Biochemist: The target is a helix-turn-helix domain-containing protein from Eubacteriales: MQNKTEIMAQIVALLSQLIDNGAEPPKAMPPEHSAEPVEMLTIKECSEAVSGLSEHTVRQLVAQKKIPYIRTGQGKRGKILISKSALLDYMKGAA

The starting design is a 90-residue minibinder: NNAEHLLSARDAYIFAILIRIASLVIELIRDFRREARKSPRKRKIAKSRVRLILRLLRRAHRRVSRRSRSRFIRNMFESIIRYLEEFIRQ

Predicted starting complex, target first:
């Protein structure tokens, strides 16, 4: 687990890429060497990642604010993205 | 996700960066919530750090909006901003 200083530095570096480079892809290669963007799951992916967890249950957890999430659209039509680590941590505490 | 199928290569790259930021922000806020419970001083420090991130995030949002008209990218920025703003209000 990274400490808060390292997490902050990574966020700042990623934001600086968007600010300074205009978010143009590098001509050569992706900068990523280990961390994967798949750490955010849709509601369907949450139900697939945890045996016995229904999409309905995930929607209830989001509605009750029991797990952190990001909604990518406006209103109820937006896609909901949930941190995989946050979901798994919640499931360990609830089991 | 059909949303990712509709994005240009540049917009897909931007969206991937935003997903990484969202994941890191969620982890950071979980840590800051734990520290904020320890003392009012640690709460003030956490909020100061989040305000810095908000300033950079809003700046990045403006710069990216000049180059991308994607609703998915705009909505992602706004959602991360709202998540951070909720922490500040606590």
């Amino acid at each position: 687990m990274q400490n808060k200083t390292e997490i902050m530095a990574q966020i700042v570096a990623l934001l600086s890429q968007l600010i300074d480079n205009g978010a143009e892809p590098p001509k050569a290669m992706p900068p990523e060497h280990s961390a994967e963007p798949v750490e955010m799951l849709t509601i369907k992916e949450c139900s697939e990642a945890v045996s016995g967890l229904s999409e309905h249950t995930v929607r209830q957890l989001v509605a009750q604010k029991k797990i952190p999430y990001i909604r990518t659209g406006q209103g109820k039509r937006g896609k909901i993205l949930i941190s995989k680590s946050a979901l798994l941590d919640y499931m360990k505490g609830a089991a | 996700n059909n949303a990712e199928h509709l994005l240009s290569a540049r917009d897909a790259y931007i969206f991937a960066i935003l997903i990484r930021i969202a994941s890191l922000v969620i982890e950071l806020i979980r840590d800051f919530r734990r520290e904020a419970r320890k003392s009012p001083r640690k709460r003030k420090i956490a909020k100061s750090r989040v305000r810095l991130i908000l300033r950079l995030l809003r700046r990045a949002h403006r710069r990216v909006s000049r180059r991308s008209r994607s609703r998915f990218i705009r909505n992602m920025f706004e959602s991360i901003i709202r998540y951070l703003e909720e922490f500040i209000r606590q």

How does it sit on the target?

Structural biologist: The structures and binding effects are all computed rather than measured, so they may be mistaken. The binder's first two helices cradle the target helix running from K4 to I19, largely through binder I17, I21, L24, L28, I53, L56 and L57. Binder Y13 lies along the target loop from A23 to P26. On another face, binder I26 meets target M40, P68, I70 and S83, while helix 3 runs beside target R71 to G73.

Biochemist: How does the binder variant I14->V/F15->Y/D31->Q compare with the start?

Structural biologist: It probably outperforms it, and becomes the baseline. In helix 1, Q31 still rests against target K4 and adds a hydrogen bond to the backbone of target Q2. V14 keeps the contacts with target L18 and A23, and position 15 has no steady contact either way. Glutamine can donate a hydrogen bond where aspartate cannot, which may help, though its effect isn't isolated.

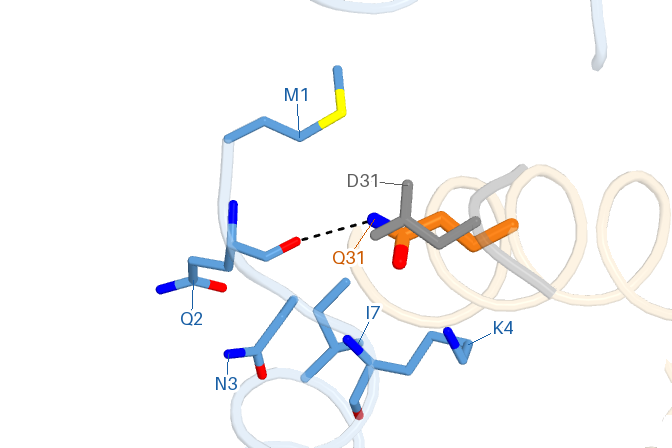
Binder D31->Q near target Q2 and K4, with the old side chain gray, the new one orange and target residues blue. In every panel, a dashed line is a polar contact in that particular model; the text follows the consensus of the predictions, so the two can differ.

Biochemist: How does binding shift, if at all, with Y13->Q/L18->I/R20->H?

Structural biologist: No real shift is predicted, so the baseline stays. Q13 gives up the tyrosine's packing along target A23 to P26 and M29. H20 keeps target L14 and adds V38, while binder position 18 remains marginal. Either the ring is dispensable here or another edit compensates.

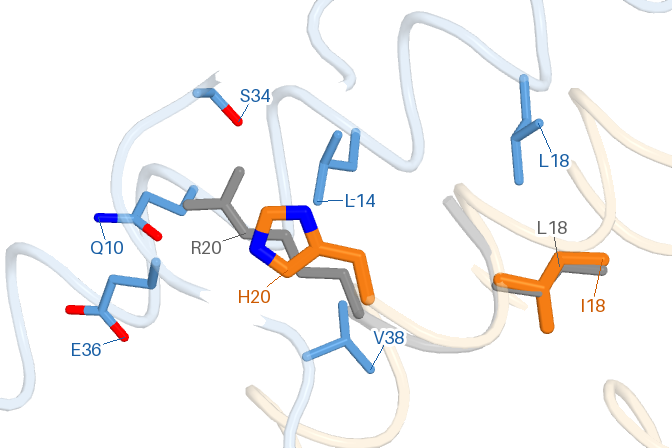
Binder R20->H and L18->I with target L14, L18 and V38.

Biochemist: Is binding enhanced by L28->Y/L57->M?

Structural biologist: No, predicted binding is essentially unaltered, and neither edit is kept. Y28 covers target K4, I7 and M8 as leucine does, and also reaches I11. In helix 2, M57 preserves the contact with target L15. Both sites seem to accept these replacements without evident gain.

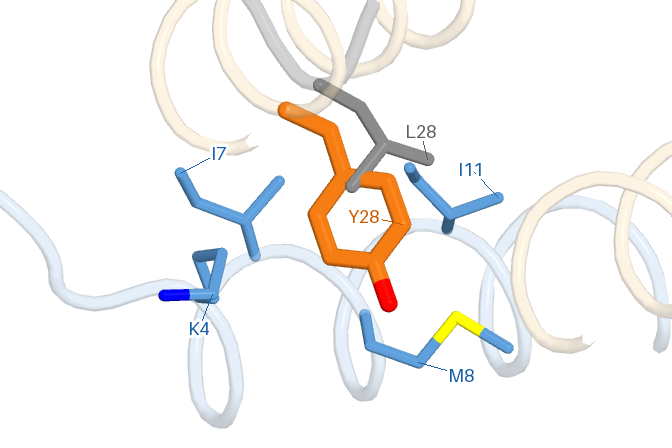
Binder L28->Y with target K4, I7, M8 and I11.

Biochemist: After L24->N/E27->Q/L57->Y, does the binder attach better?

Structural biologist: No, it is expected to attach less well, so the baseline holds. N24 loses target Q10 and puts a polar amide against target I7 and I11, plausibly a poor exchange for leucine. Q27 keeps target I7 but loses M1. Y57 still meets target L15, while neighboring binder L56 loses it, so the ring may also be disruptive.

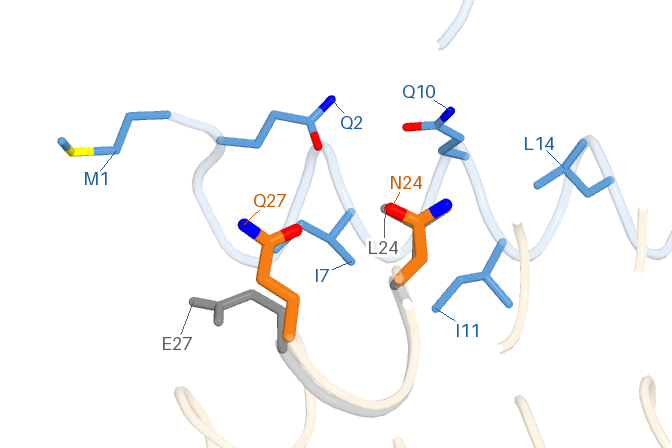
Binder L24->N and E27->Q with target M1, I7, Q10 and I11.

Biochemist: How does F32->L/N75->D fare against the baseline?

Structural biologist: It probably matches it, and isn't adopted. The smaller L32 only grazes target K4, where phenylalanine packs against it. In helix 3, D75 touches target G73 just as the similarly shaped asparagine does.

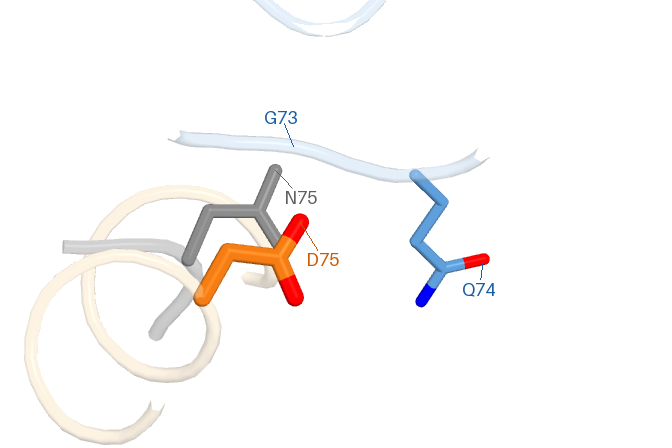
Binder N75->D beside target G73 and Q74.

Biochemist: Does binding move with N75->D/S79->G?

Structural biologist: It shifts upward in the prediction, and both edits are carried forward. D75 now lies against target T72 as well as G73. G79 loses serine's hydrogen bond to the target R71 backbone and its packing on T72, while binder M76 gains target L81. Removing the side chain may let helix 3 settle differently against this loop. N75->D gives no gain alongside F32->L, which hints at glycine or the pairing.

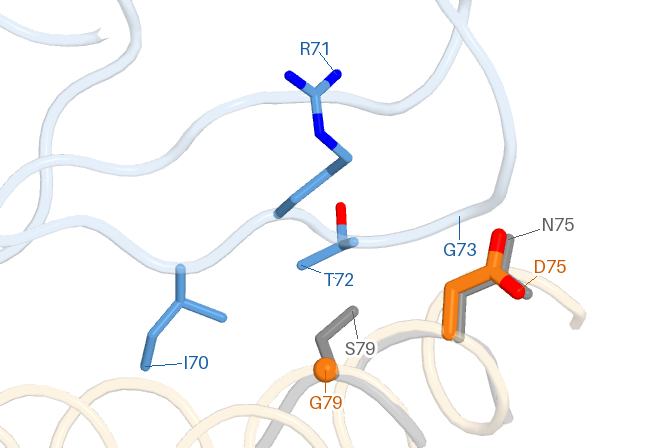
Binder S79->G and N75->D along target I70 to G73.

Biochemist: Does E4->K/I19->M/A60->S enhance binding?

Structural biologist: No, modelled binding is essentially unchanged, and so is the baseline. S60 in helix 2 keeps target L18 but trades packing on target I19 for a hydrogen bond to the L15 backbone, perhaps an even exchange. Binder M19 retains target M40, and binder position 4, in a loop, goes from a glancing contact to no steady one.

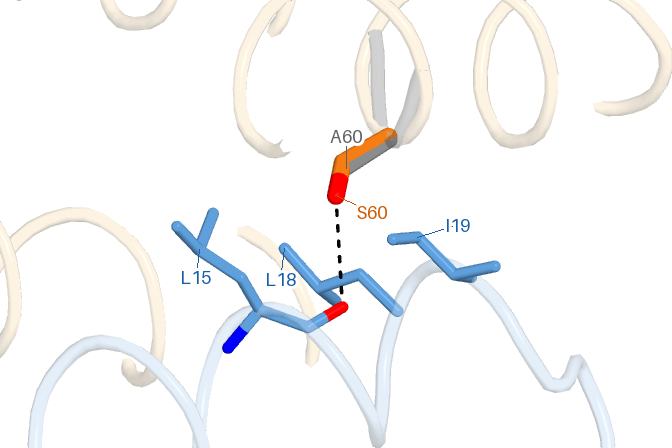
Binder A60->S with target L15, L18 and I19.

Biochemist: With N1->S/Y13->W/I19->L, does it attach better than before?

Structural biologist: No, about as before by prediction, so these are left out. W13 covers the same target stretch, A23 to P26, and adds target L18, but lacks the tyrosine's hydrogen bond to target Q17 in the current baseline. Those changes may cancel. Binder L19 still meets target M40, and S1 merely brushes target E45.

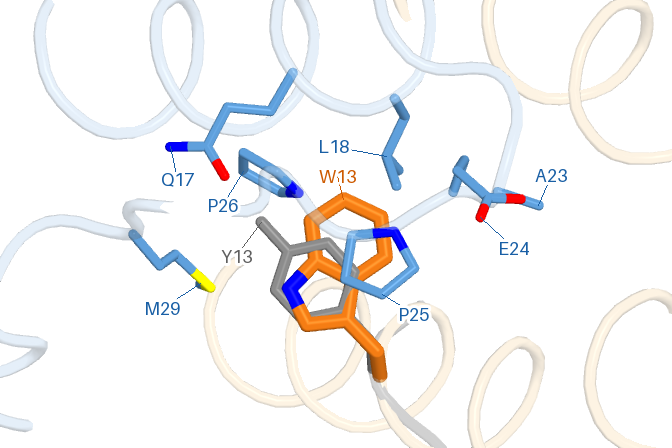
Binder Y13->W with target Q17, L18 and A23 to P26.

Biochemist: How would you rate R20->K/E35->D against the baseline?

Structural biologist: It is predicted to match the baseline, which stays. Both edits preserve charge. K20 keeps target L14 and adds a salt bridge to target E39, while D35 retains the bridge to target K4. The extra ion pair brings no evident benefit, possibly because water competes for those charges.

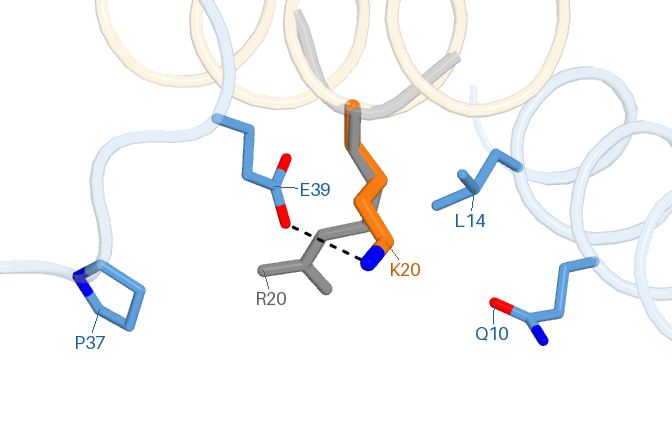
Binder R20->K with target L14 and E39.

Biochemist: Which way, if either, does R30->V/L52->R shift binding?

Structural biologist: Upward, as computed, making this the baseline. V30 gives up arginine's contact with target A86 and salt bridge to D89, and sits at the edge of target P68. R52 in helix 2 skims target M8, as leucine does, and also V12. Binder E27 gains a hydrogen bond to the target backbone while Q31 loses one. These contacts don't readily explain the improvement.

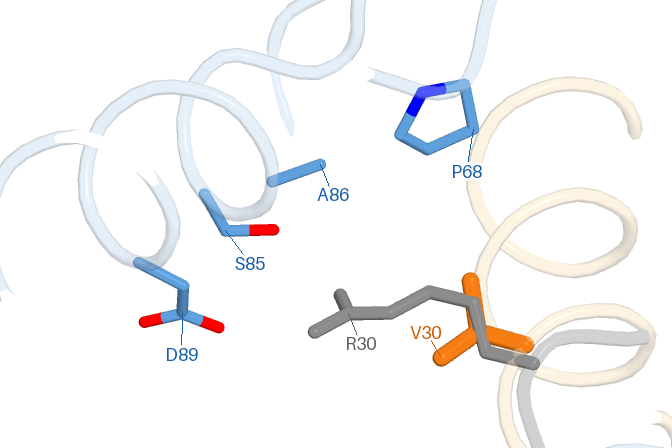
Binder R30->V with target P68, A86 and D89.

Biochemist: Is binding strengthened by L24->P/F32->S/R59->K?

Structural biologist: No, it is predicted to be diminished, and the variant is dropped. P24 keeps target I11 but loses I7 and Q10, S32 lets go of target K4, and K59 stays on target I19. Proline lacks the backbone NH that a mid-helix position needs, so distortion of helix 1 may compound the lost packing.

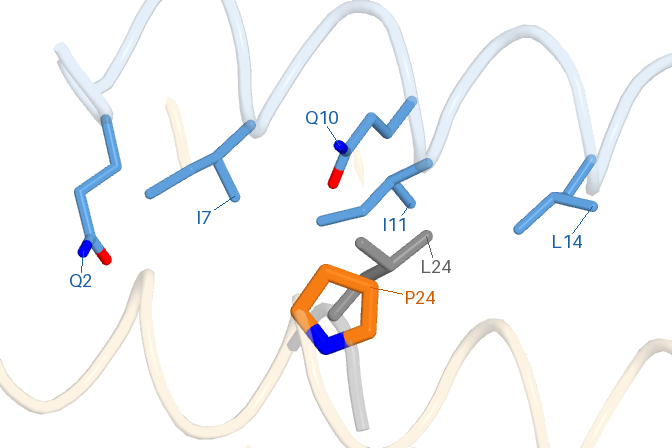
Binder L24->P with target I7, Q10 and I11.

Biochemist: Does the binder hold on better after R20->L/E27->D?

Structural biologist: No, it is expected to attach far less well, and neither edit is kept. In the baseline, R20 lightly contacts target L14 and P37, while E27 meets target I7 and hydrogen-bonds to the Q2 backbone. The variant cannot be placed reliably on the target, so there are no new contacts to explain the drop or separate the edits.

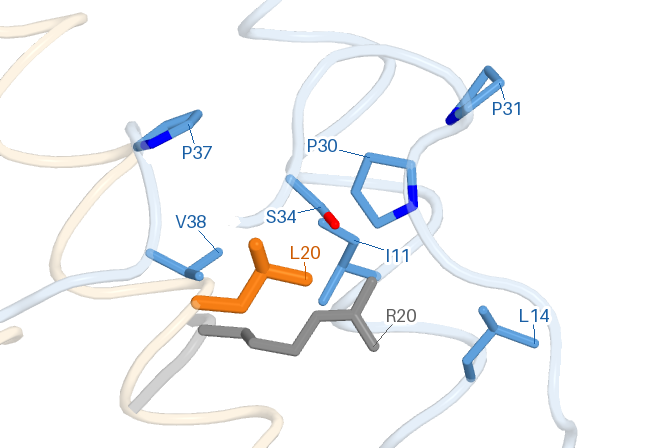
Binder R20->L with target L14 and P37.

Biochemist: How does R49->P/M76->L/E78->D compare?

Structural biologist: It probably outperforms the baseline, and replaces it. Where E78 has no steady contact, D78 meets target G73 and hydrogen-bonds to Q74. Binder D75 also gains a backbone-to-backbone hydrogen bond with target G73. L76 largely withdraws from target T72 and L81, while P49 in helix 2 keeps target M8. A better polar fit between helix 3 and the loop may outweigh the lost packing, but no single edit can be credited.

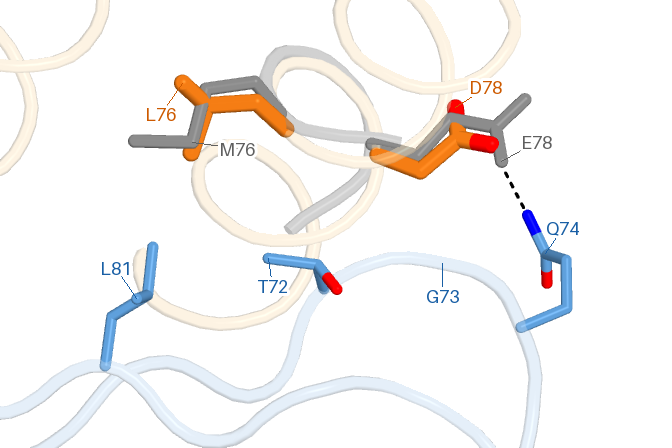
Binder M76->L and E78->D with target T72, G73, Q74 and L81.

Biochemist: What shift, if any, comes with I26->F/V30->A/V64->I?

Structural biologist: Predicted binding shifts sharply downward, so the baseline stands. F26 touches the same target residues as isoleucine: M40, P68, Y69, I70 and S83. A30 loses target P68, and I64 adds target A23 to L18. Binder Y83 and D78 lose their packing on target I70 and G73, respectively. The bulky ring may be wedging this face apart, although the other edits could contribute.

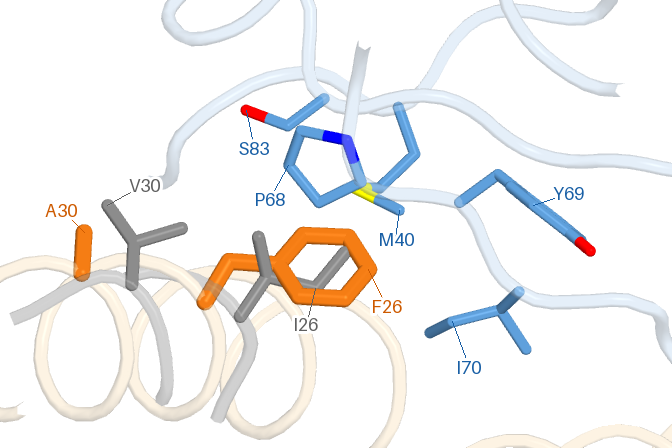
Binder I26->F and V30->A with target M40, P68, Y69, I70 and S83.

Biochemist: Is binding enhanced with E4->P/R10->E/F32->Q?

Structural biologist: No, it is computed to be essentially unaltered, and nothing is adopted. Despite its reversed charge, E10 keeps target A23 and adds P25, suggesting that charge matters little against these nonpolar residues. Q32 takes over the ring's contact with target K4, and binder position 4 stays off the interface.

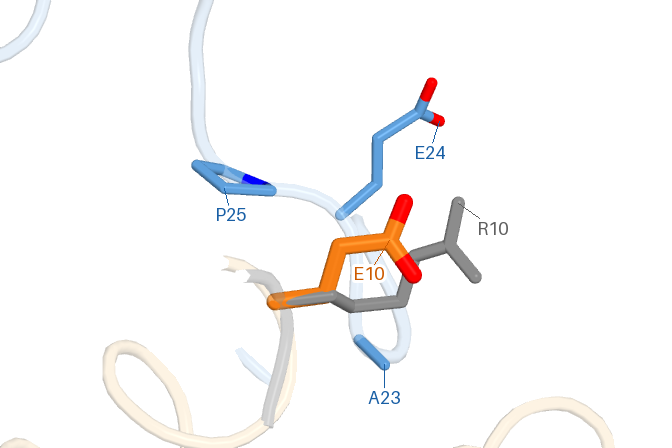
Binder R10->E with target A23, E24 and P25.

Biochemist: Does E27->T/L56->Y make it attach better?

Structural biologist: No, it is expected to attach about as before, leaving the baseline in place. The shorter T27 nearly loses target I7, while Y56 lies on target V12 and L15 as leucine does. Position 56 apparently has room for a ring, and glutamate at 27 seems not to be essential.

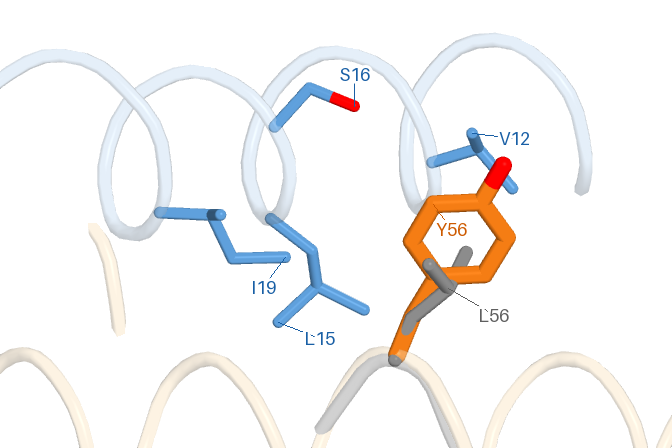
Binder L56->Y with target V12 and L15.

Biochemist: Where does E27->N/L57->F/D75->T stand relative to the baseline?

Structural biologist: It probably underperforms, and is set aside. T75 stays against target T72 and G73 but loses the backbone hydrogen bond, and binder D78 loses target G73 and Q74. N27 and F57 retain target I7 and L15, respectively, though binder I53 loses target I11. A loosened loop contact or crowding by the ring could be responsible.

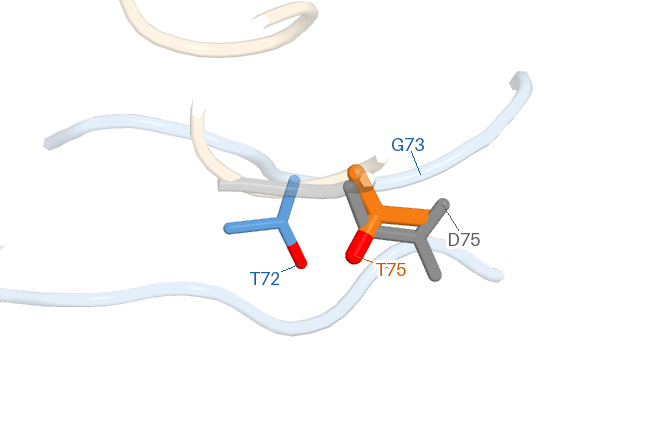
Binder D75->T beside target T72 and G73.

Biochemist: And how does binding respond to Q31->F/L57->F/D75->S?

Structural biologist: It shifts downward in the prediction, so the baseline remains. F31 rests on target K4 but cannot make glutamine's hydrogen bond to the target Q2 backbone. S75 keeps the backbone bond to target G73 and adds another, while losing packing there and on T72. F57 stays on target L15, but binder L56 loses it. Each variant with a ring at 57 has fared worse, which suggests crowding, although other edits always accompany it.

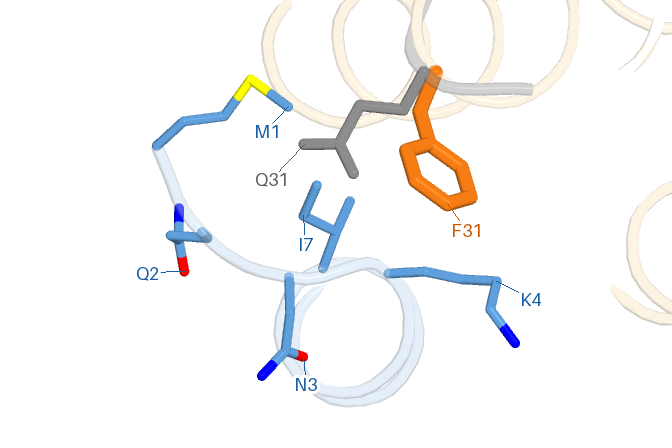
Binder Q31->F with target Q2 and K4.

Biochemist: Does Y13->Q/E27->Y/E35->D enhance binding?

Structural biologist: No, modelled binding is diminished, and these edits aren't kept. Q13 loses the hydrogen bond to target Q17 and nearly all packing along A23 to P26. Y27 keeps target I7 and hydrogen-bonds to N3, and D35 turns a slight contact with target K4 into a salt bridge. However, binder L28 loses target M8, and Q31 its bond to target Q2. Since Y13->Q and E35->D each appear in neutral variants, Y27 or the combination may be the cause.

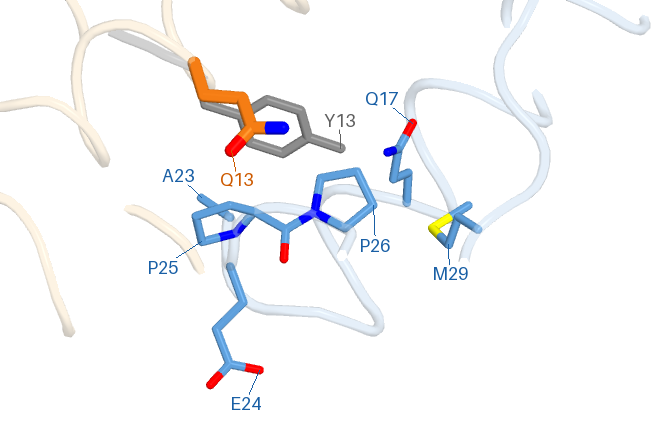
Binder Y13->Q with target Q17 and A23 to P26.

Biochemist: Which design comes out best overall?

Structural biologist: The one carrying I14->V/F15->Y/R30->V/D31->Q/R49->P/L52->R/N75->D/M76->L/E78->D/S79->G. It is predicted to bind far better than the start, with a confidently modelled interface. Its sequence is: NNAEHLLSARDAYVYAILIRIASLVIELIVQFRREARKSPRKRKIAKSPVRRILRLLRRAHRRVSRRSRSRFIRDLFDGIIRYLEEFIRQ

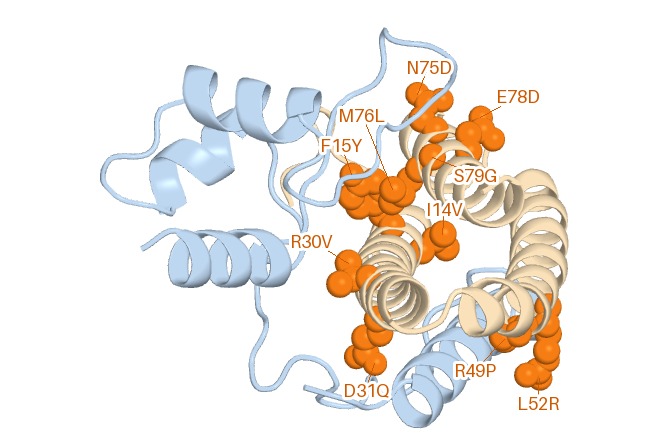
The final complex, with the target pale blue, the binder pale orange and side chains that differ from the start as orange spheres.

Biochemist: So what does this target want from a binder?

Structural biologist: The predictions favor a nonpolar cradle for the target helix, built from binder I17, I21, L24, L28, I53, L56 and L57. At its ends, binder Q31 hydrogen-bonds to the target backbone and Y13 covers the proline-containing loop, though that ring isn't always needed. Against target M40 and P68 to I70, they favor isoleucine at binder 26, with valine nearby at 30. Along target R71 to Q74, they favor short side chains, binder D75, D78 and G79, with hydrogen bonds from D75, D78 and R82.

Binder positions 28 and 56 appear to tolerate tyrosine, and 10, 19 and 32 accept some variety. The predictions argue against asparagine or proline at 24, rings at 26 or 57, and the pairing R20->L/E27->D. They also suggest caution at 27, where only the threonine variant keeps pace with glutamate. Because the edits come in groups, each of these preferences remains an inference.